User: How does a nanobody grip a surface that mixes acidic side chains, hydrophobic patches and exposed strand backbone? The target is a CDI immunity protein domain-containing protein from Helicobacter.

Target: MWYDKEYNEDNKGNMRWEFEIWNFGYSDAFDYCKDIWLAFGYNIIVGEHIDYVETLVWFFSIDDLPCMWCFNDYPPYQYVTLCTRETEENLKRLEEYVKVIVDELNKCVKNNEIEPLM

Starting nanobody: EVQLVESGGGVVQPGGSLRLSCAASGFTFYYRLLYWYRQAAGIERELIASIFNDDVINYVKSVKGRFTISRDNSENTMYLQMNSLRAEDTGLYYCAKLLDSSDGFVSRGDPDSLYWGQGTLVTVSS

Structure prediction before any mutation:
């Protein structure tokens, strides 16, 4: 797995930073990553979710940082983004959290604990 | 339906050992964070250990070095090996799993955000 930091347009035409997570395309990928963050001692609160036709969205916070996880079904990809002001500090915090889950997912693949989805 | 069934509790002398098991069903067992809690009489349930995989394991200070958490994904079973048992380890031992994000709101530390087993009783007495 790897992630890309991209500046993308949301569904209202506003630009935002997104952390796209690649080579991990399961519809329950958020629950795996939630469990990793919890295991590393981060405080996770999962709130509302929205089920669109081809997209699943979860609103959550990690150590009081409001975020959104989005999964697209086809082509399968997912990203996490801020649900608060895009300060340099907040973007840096979110990127650190993304690095933790990507590193752990890669260890799990290496140990045959999960299969990567292309 | 998520089900967690603990077993292996019993009566043991101080300094003794027990191995607890948690048989799990109704969810994808591998790659899920699982917990052991315990409850002494008159006290709230307390977290004692957690496991995600063989490399991501946490213990509270009171059991670290004496208890070993493990999992066998082929048998959908989590274990707690308890060594050097003390009288203060007496209590009801539970395994637990967080709700999946699709099943409801999830908040760390909220008992309603967890699936629980029925518990298995451990008594340490001379």
């Amino acid at each position: 797995m790897w992630y890309d930091k991209e500046y993308n347009e949301d569904n209202k035409g506003n630009m935002r930073w997104e952390f796209e997570i690649w080579n991990f395309g399961y519809s329950d990928a958020f629950d795996y990553c939630k469990d990793i963050w919890l295991a590393f001692g981060y405080n996770i609160i999962v709130g509302e979710h929205i089920d669109y036709v081809e997209t699943l969205v979860w609103f959550f916070s990690i150590d009081d940082l409001p975020c959104m996880w989005c999964f697209n079904d086809y082509p399968p990809y997912q990203y996490v983004t801020l649900c608060t002001r895009e300060t340099e500090e907040n973007l840096k915090r979110l990127e650190e959290y993304v690095k933790v889950i990507v590193d752990e997912l890669n260890k799990c693949v290496k140990n045959n604990e999960i299969e990567p989805l292309m | 339906e998520v089900q967690l069934v603990e077993s292996g509790g019993g009566v043991v002398q101080p300094g003794g050992s027990l191995r607890l098991s948690c048989a799990a069903s109704g969810f994808t067992f591998y790659y899920r964070l699982l917990y052991w809690y315990r409850q002494a009489a008159g006290i709230e349930r307390e977290l004692i250990a957690s496991i995600f995989n063989d490399d991501v394991i946490n213990y509270v200070k009171s059991v670290k070095g004496r208890f070993t958490i493990s999992r066998d994904n082929s048998e959908n079973t989590m274990y707690l090996q308890m060594n050097s048992l003390r009288a203060e380890d007496t209590g009801l031992y539970y395994c637990a799993k967080l709700l999946d994000s699709s099943d409801g709101f999830v908040s760390r530390g909220d008992p309603d955000s967890l699936y629980w087993g029925q518990g298995t009783l451990v008594t340490v007495s001379s």

Reply: It has to bury nonpolar surface while compensating polar groups for the water they lose. Every effect described here rests on a computed assessment of a predicted structure, so neither structures nor outcomes are measured. Numbering is sequential along each chain, with no antibody scheme.

User: Is binding preserved, improved, or reduced following R32I, D100R and F105L?

Reply: Reduced, by prediction. Originally, binder Arg32 forms a salt bridge with target Asp28, binder Asp100 lies near target Asp31, and binder Phe105 rests on target Gly47. This candidate cannot be placed reliably, so its contacts offer no explanation.

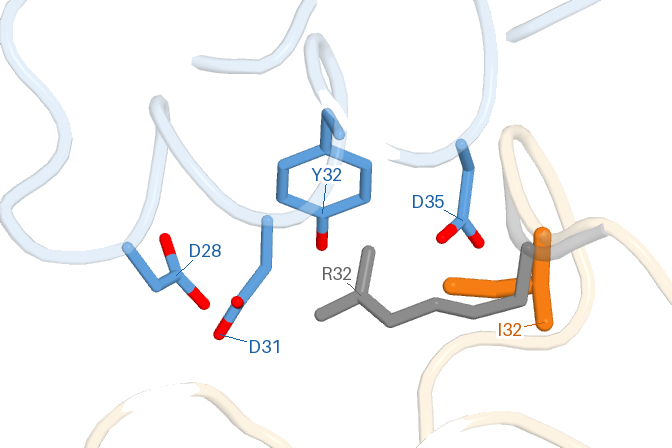
R32I is shown with the old side chain gray, the new one orange, and target Asp28, Asp31, Tyr32 and Asp35 blue. Dashes in these pictures mark polar contacts in a single prediction; some don't hold up in repeat predictions, and the text doesn't count them.

User: Does Y31R strengthen binding?

Reply: Yes, predicted binding strengthens greatly. In CDR1, the tyrosine contacts target Tyr32 and hydrogen-bonds to the backbone of Glu113 and Ile114. Arginine lies against target Tyr26 and Tyr32 and forms a salt bridge with Asp28, suggesting that this acidic spot welcomes a second positive charge. Y31R is carried forward.

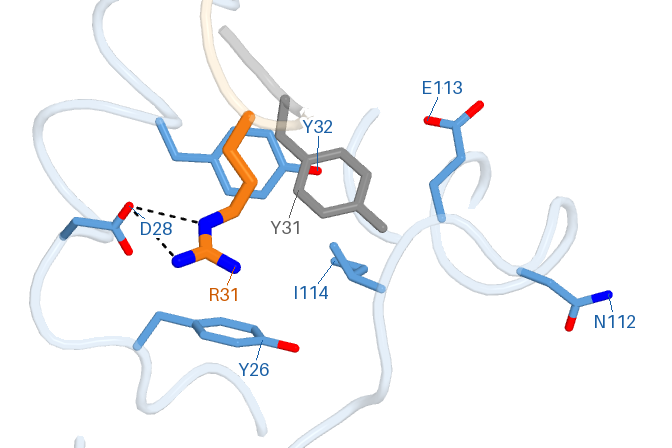
Y31R is shown with target Tyr26, Asp28, Tyr32, Glu113 and Ile114.

User: Which direction does binding move with R31Y, F105P and R108T?

Reply: Downward, in the prediction. In CDR3, Pro105 meets target Gly47 and Glu48 instead of Ile45, and binder Thr108 adds hydrogen bonds to target Ile44. Restoring the tyrosine removes its position's salt bridge, which probably outweighs those additions.

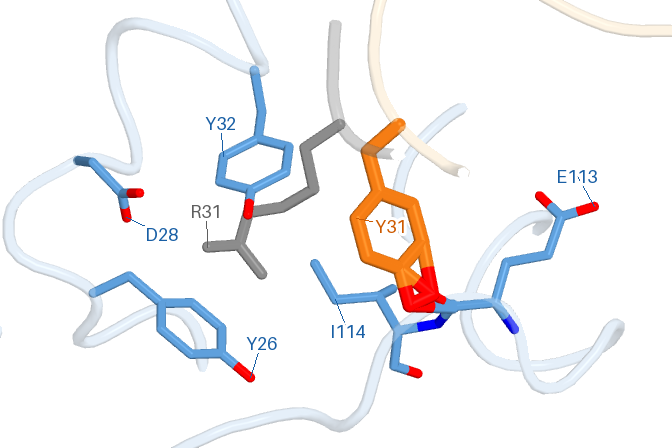
R31Y is shown with target Tyr26, Asp28, Tyr32 and Glu113.

User: Would a candidate with Y30E, V56A and L98Q bind better or worse than the best design so far?

Reply: Worse, as modelled. Binder position 30 loses target Ile114, and the smaller Ala56 keeps target Phe40 but loses Ala39. Binder Gln98 still meets target Leu38, now with a polar side chain. Poorer hydrophobic contact is plausible, though no single edit can be blamed.

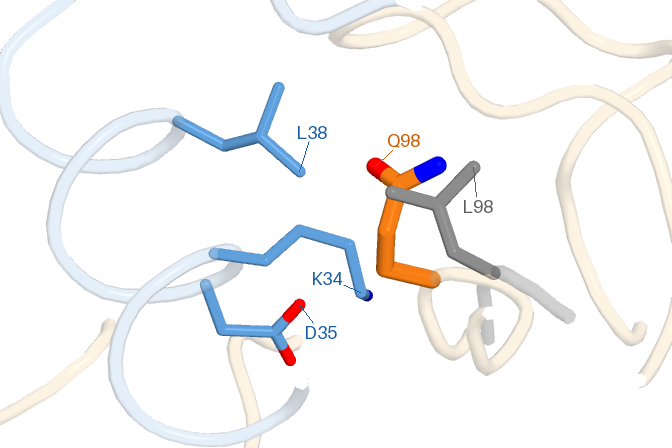
L98Q is shown with target Lys34, Asp35 and Leu38.

User: Is binding preserved, improved, or reduced following F52Y?

Reply: Predicted binding is reduced. Phe52 in CDR2 sits against the target helix at Tyr32, Asp35, Ile36 and Ala39. Tyrosine hydrogen-bonds to target Glu104, while binder Asn53 loses that bond. Both CDR1 arginines lose their bridges to target Asp28, with Arg31 turning to other acids. The hydroxyl seems to disturb a wider network.

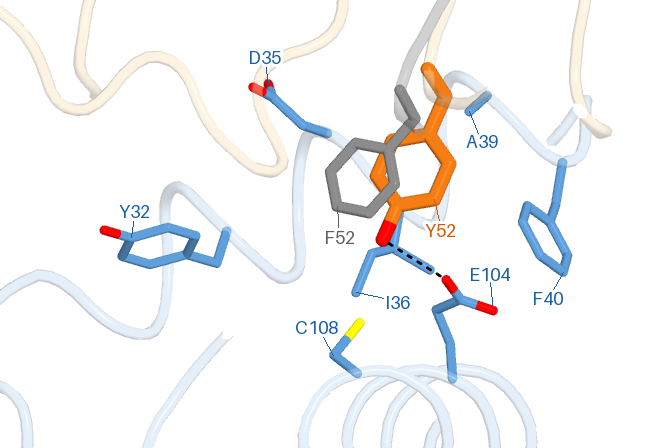
F52Y is shown with target Ile36, Ala39, Phe40 and Glu104.

User: Does D100S strengthen binding?

Reply: No, computed binding stays about the same. Serine replaces a negative charge near target Asp31 with a hydrogen bond to it. That sounds helpful, but perhaps the original repulsion costs little. The binder keeps Asp100.

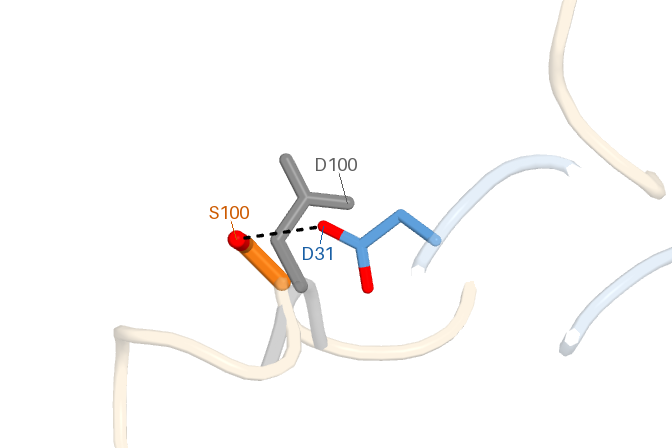
D100S is shown with target Asp31.

User: Which direction does binding move with V106L?

Reply: Nowhere; the prediction stays flat. Leucine loses valine's side-chain contact with target Val46 but preserves the backbone hydrogen bond to that strand residue, which may matter more. The binder keeps Val106.

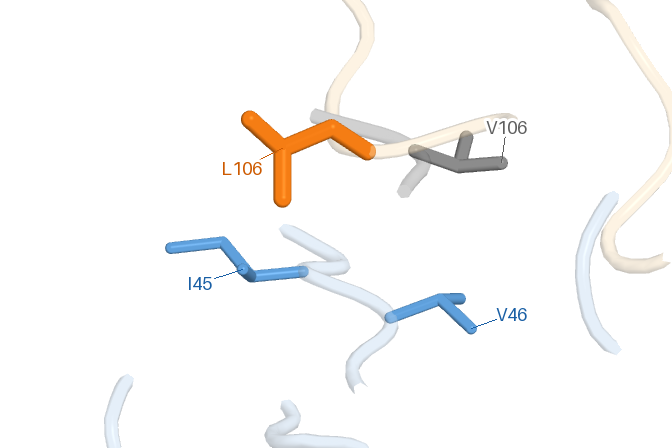
V106L is shown with target Ile45 and Val46.

User: Would the S107N candidate bind better or worse than the best design so far?

Reply: Better, by prediction. Both serine and asparagine only graze target Ile44 and Ile45, and binder Arg108 loses contact with target Leu38, so the contacts do not explain the gain. S107N is carried forward.

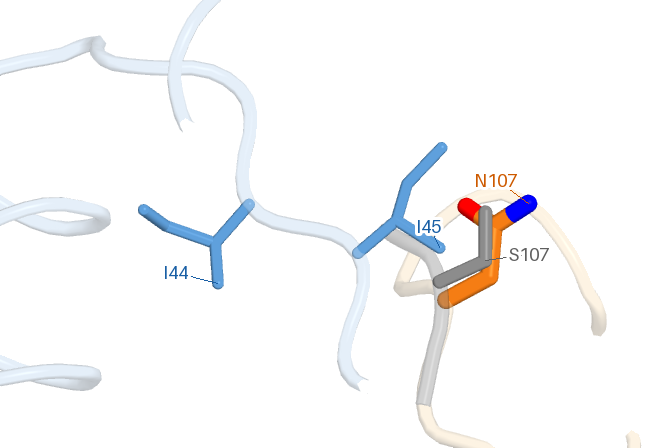
S107N is shown with target Ile44 and Ile45.

User: Is binding preserved, improved, or reduced following R31N?

Reply: Reduced, as modelled. Asparagine touches target Glu113, giving up Tyr26, Tyr32 and the Asp28 salt bridge. With tyrosine also inferior here, arginine's combination of reach and charge appears important.

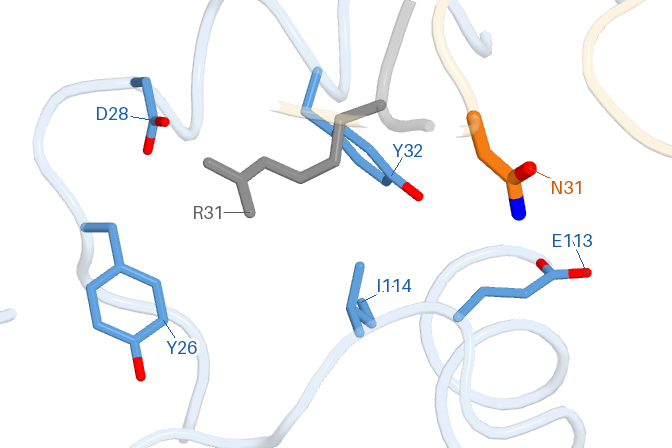
R31N is shown with target Tyr26, Asp28, Tyr32 and Glu113.

User: Do S101A, R108E and L114Y strengthen binding?

Reply: Yes, they strengthen predicted binding. Binder Ala101 loses serine's side-chain hydrogen bonds but stays against target Phe30 and Trp58 and keeps its backbone bond to Asp31. Binder Glu108 reaches target Leu38, whereas the arginine has no stable partner. Binder position 114 has none before or after. The credit cannot be divided, and all three edits are carried forward.

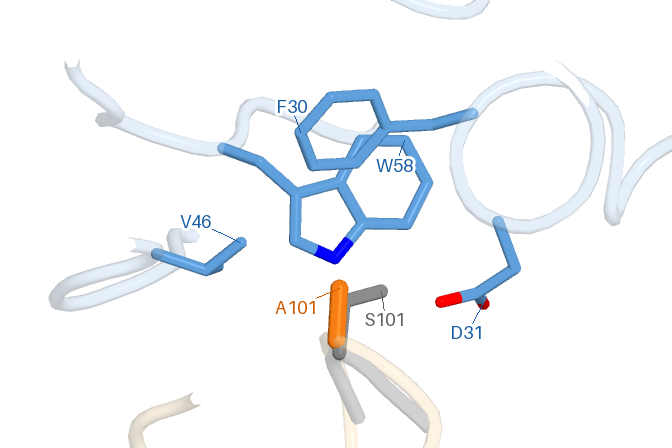
S101A is shown with target Phe30, Asp31, Val46 and Trp58.

User: Which direction does binding move with D54R, D100S and F105T?

Reply: Sharply downward, in the prediction. Binder position 54 makes no lasting contact either way, Ser100 only brushes target Asp31, and binder Thr105 keeps target Gly47 but loses Glu48. Binder Arg31 also loses its salt bridge. D100S alone is neutral in an earlier design, so suspicion falls on the other edits or the combination.

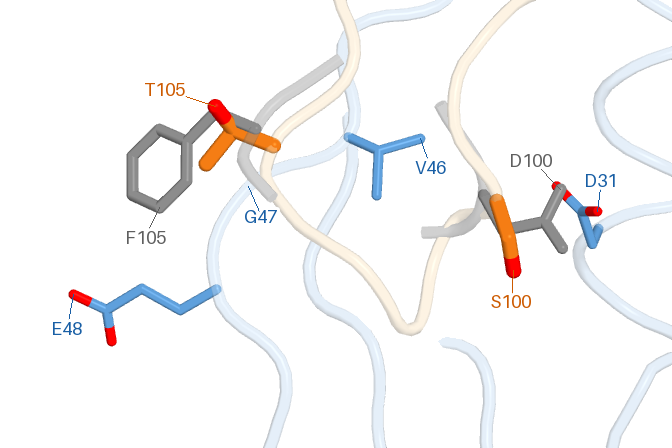
F105T and D100S are shown with target Asp31, Val46, Gly47 and Glu48.

User: Would a candidate with R31Y, N53G and A101S bind better or worse than the best design so far?

Reply: Far worse, by prediction. Binder Ser101 regains its hydrogen bonds, but Gly53 has no side chain to reach target Glu104. Both bridges to target Asp28 vanish, as binder Arg31 is replaced and Arg32 shifts to target Asp35. These polar losses probably add up.

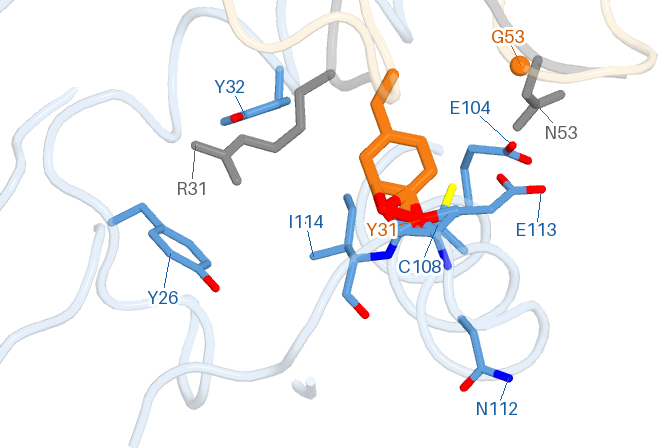
R31Y and N53G are shown with target Tyr32, Glu104, Glu113 and Ile114.

User: Is binding preserved, improved, or reduced following R32Y, S102G and F105V?

Reply: Computed binding is greatly reduced. The edits respectively remove a salt bridge to target Asp28, a hydrogen bond to Trp58, and contact with Gly47 and Glu48. Each replacement merely skims the target, and their separate costs are unresolved in this candidate.

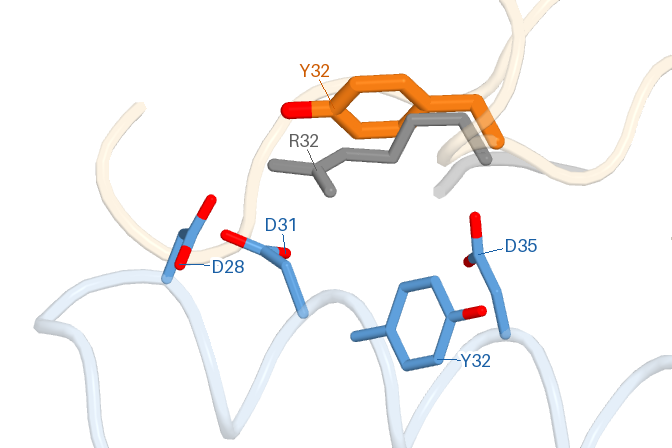
R32Y is shown with target Asp28, Asp31, Tyr32 and Asp35.

User: Does F105T alone strengthen binding?

Reply: No, predicted binding gets weaker. Phenylalanine covers target Gly47 and Glu48, while threonine hardly reaches Val46 and Gly47. Binder Ser102 also loses its bond to target Trp58. Glycine leaves the strand backbone exposed, which likely suits a broad ring.

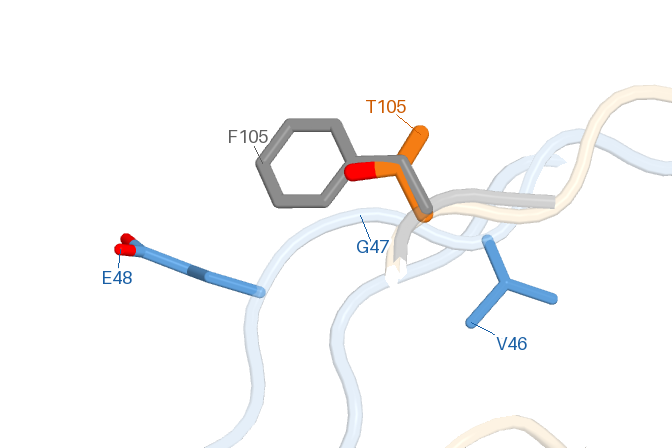
F105T is shown with target Val46, Gly47 and Glu48.

User: Which direction does binding move with S102I?

Reply: It stays flat, as modelled. Isoleucine trades serine's hydrogen bond to target Trp58 for contact with target His49, apparently an even exchange. The binder keeps Ser102.

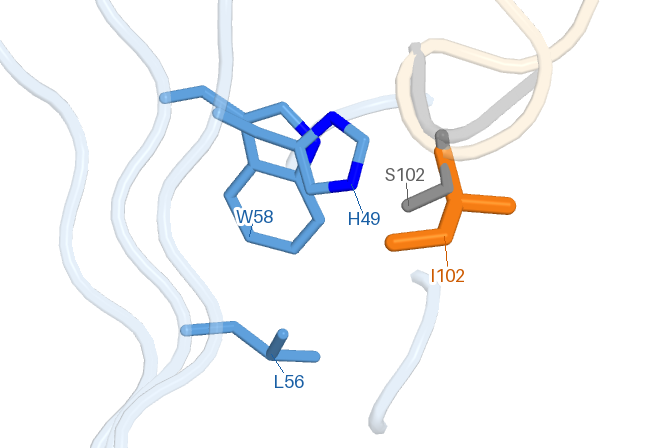
S102I is shown with target His49, Leu56 and Trp58.

User: Would the R32S candidate bind better or worse than the best design so far?

Reply: Worse, by prediction. The short, neutral serine loses the salt bridge to target Asp28 and only grazes Asp35, while binder Asp55 ends up near the like-charged target Glu113. This lone edit suggests that the second CDR1 arginine contributes in its own right.

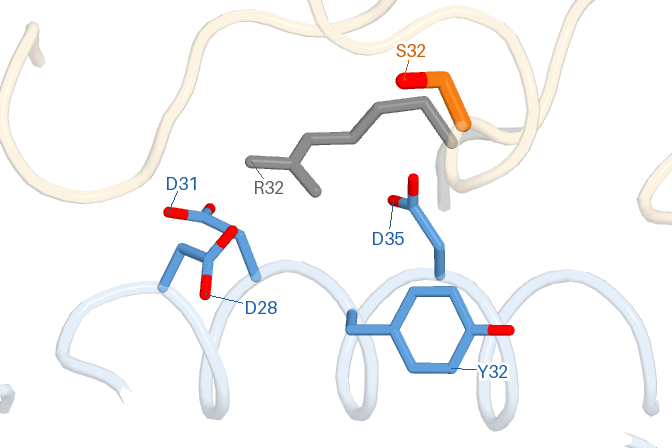
R32S is shown with target Asp28, Asp31, Tyr32 and Asp35.

User: Which design is best overall?

Reply: The one carrying Y31R, S101A, S107N, R108E and L114Y. Its predicted binding is far better than the starting nanobody's, and its interface is modelled with confidence.

Final sequence: EVQLVESGGGVVQPGGSLRLSCAASGFTFYRRLLYWYRQAAGIERELIASIFNDDVINYVKSVKGRFTISRDNSENTMYLQMNSLRAEDTGLYYCAKLLDASDGFVNEGDPDSYYWGQGTLVTVSS

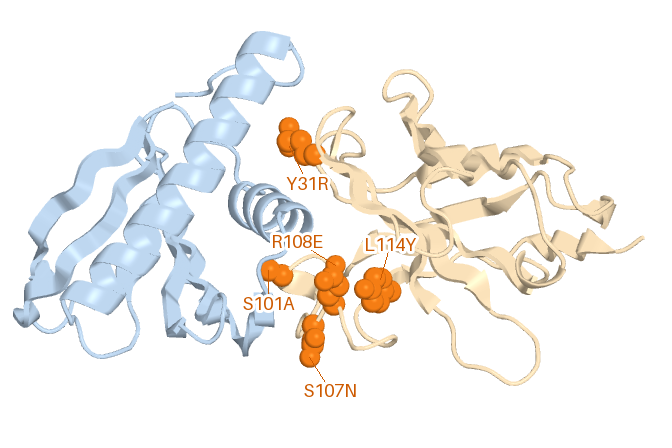
The whole final complex is shown with the target pale blue, the binder pale orange, and side chains that differ from the start as orange spheres.

User: What does this target want from a binder?

Reply: In CDR1, the predictions favor arginines at 31 and 32, both paired with target Asp28. In CDR2, they favor Phe52 against the target helix. Binder Leu33 and Val56 add hydrophobic contact there, and Asn53 bonds to target Glu104, though none of these three is tested alone.

In CDR3, they favor Phe105 over the target strand and, for unclear reasons, Asn107. Binder Ala101, Glu108 and Tyr114 are supported only as a set. There is latitude for serine at 100, isoleucine at 102, or leucine at 106, which retains the backbone bond to target Val46.

The predictions argue against neutral replacements for either CDR1 arginine, a hydroxyl on the ring at 52, and trading the ring at 105 for a small polar side chain.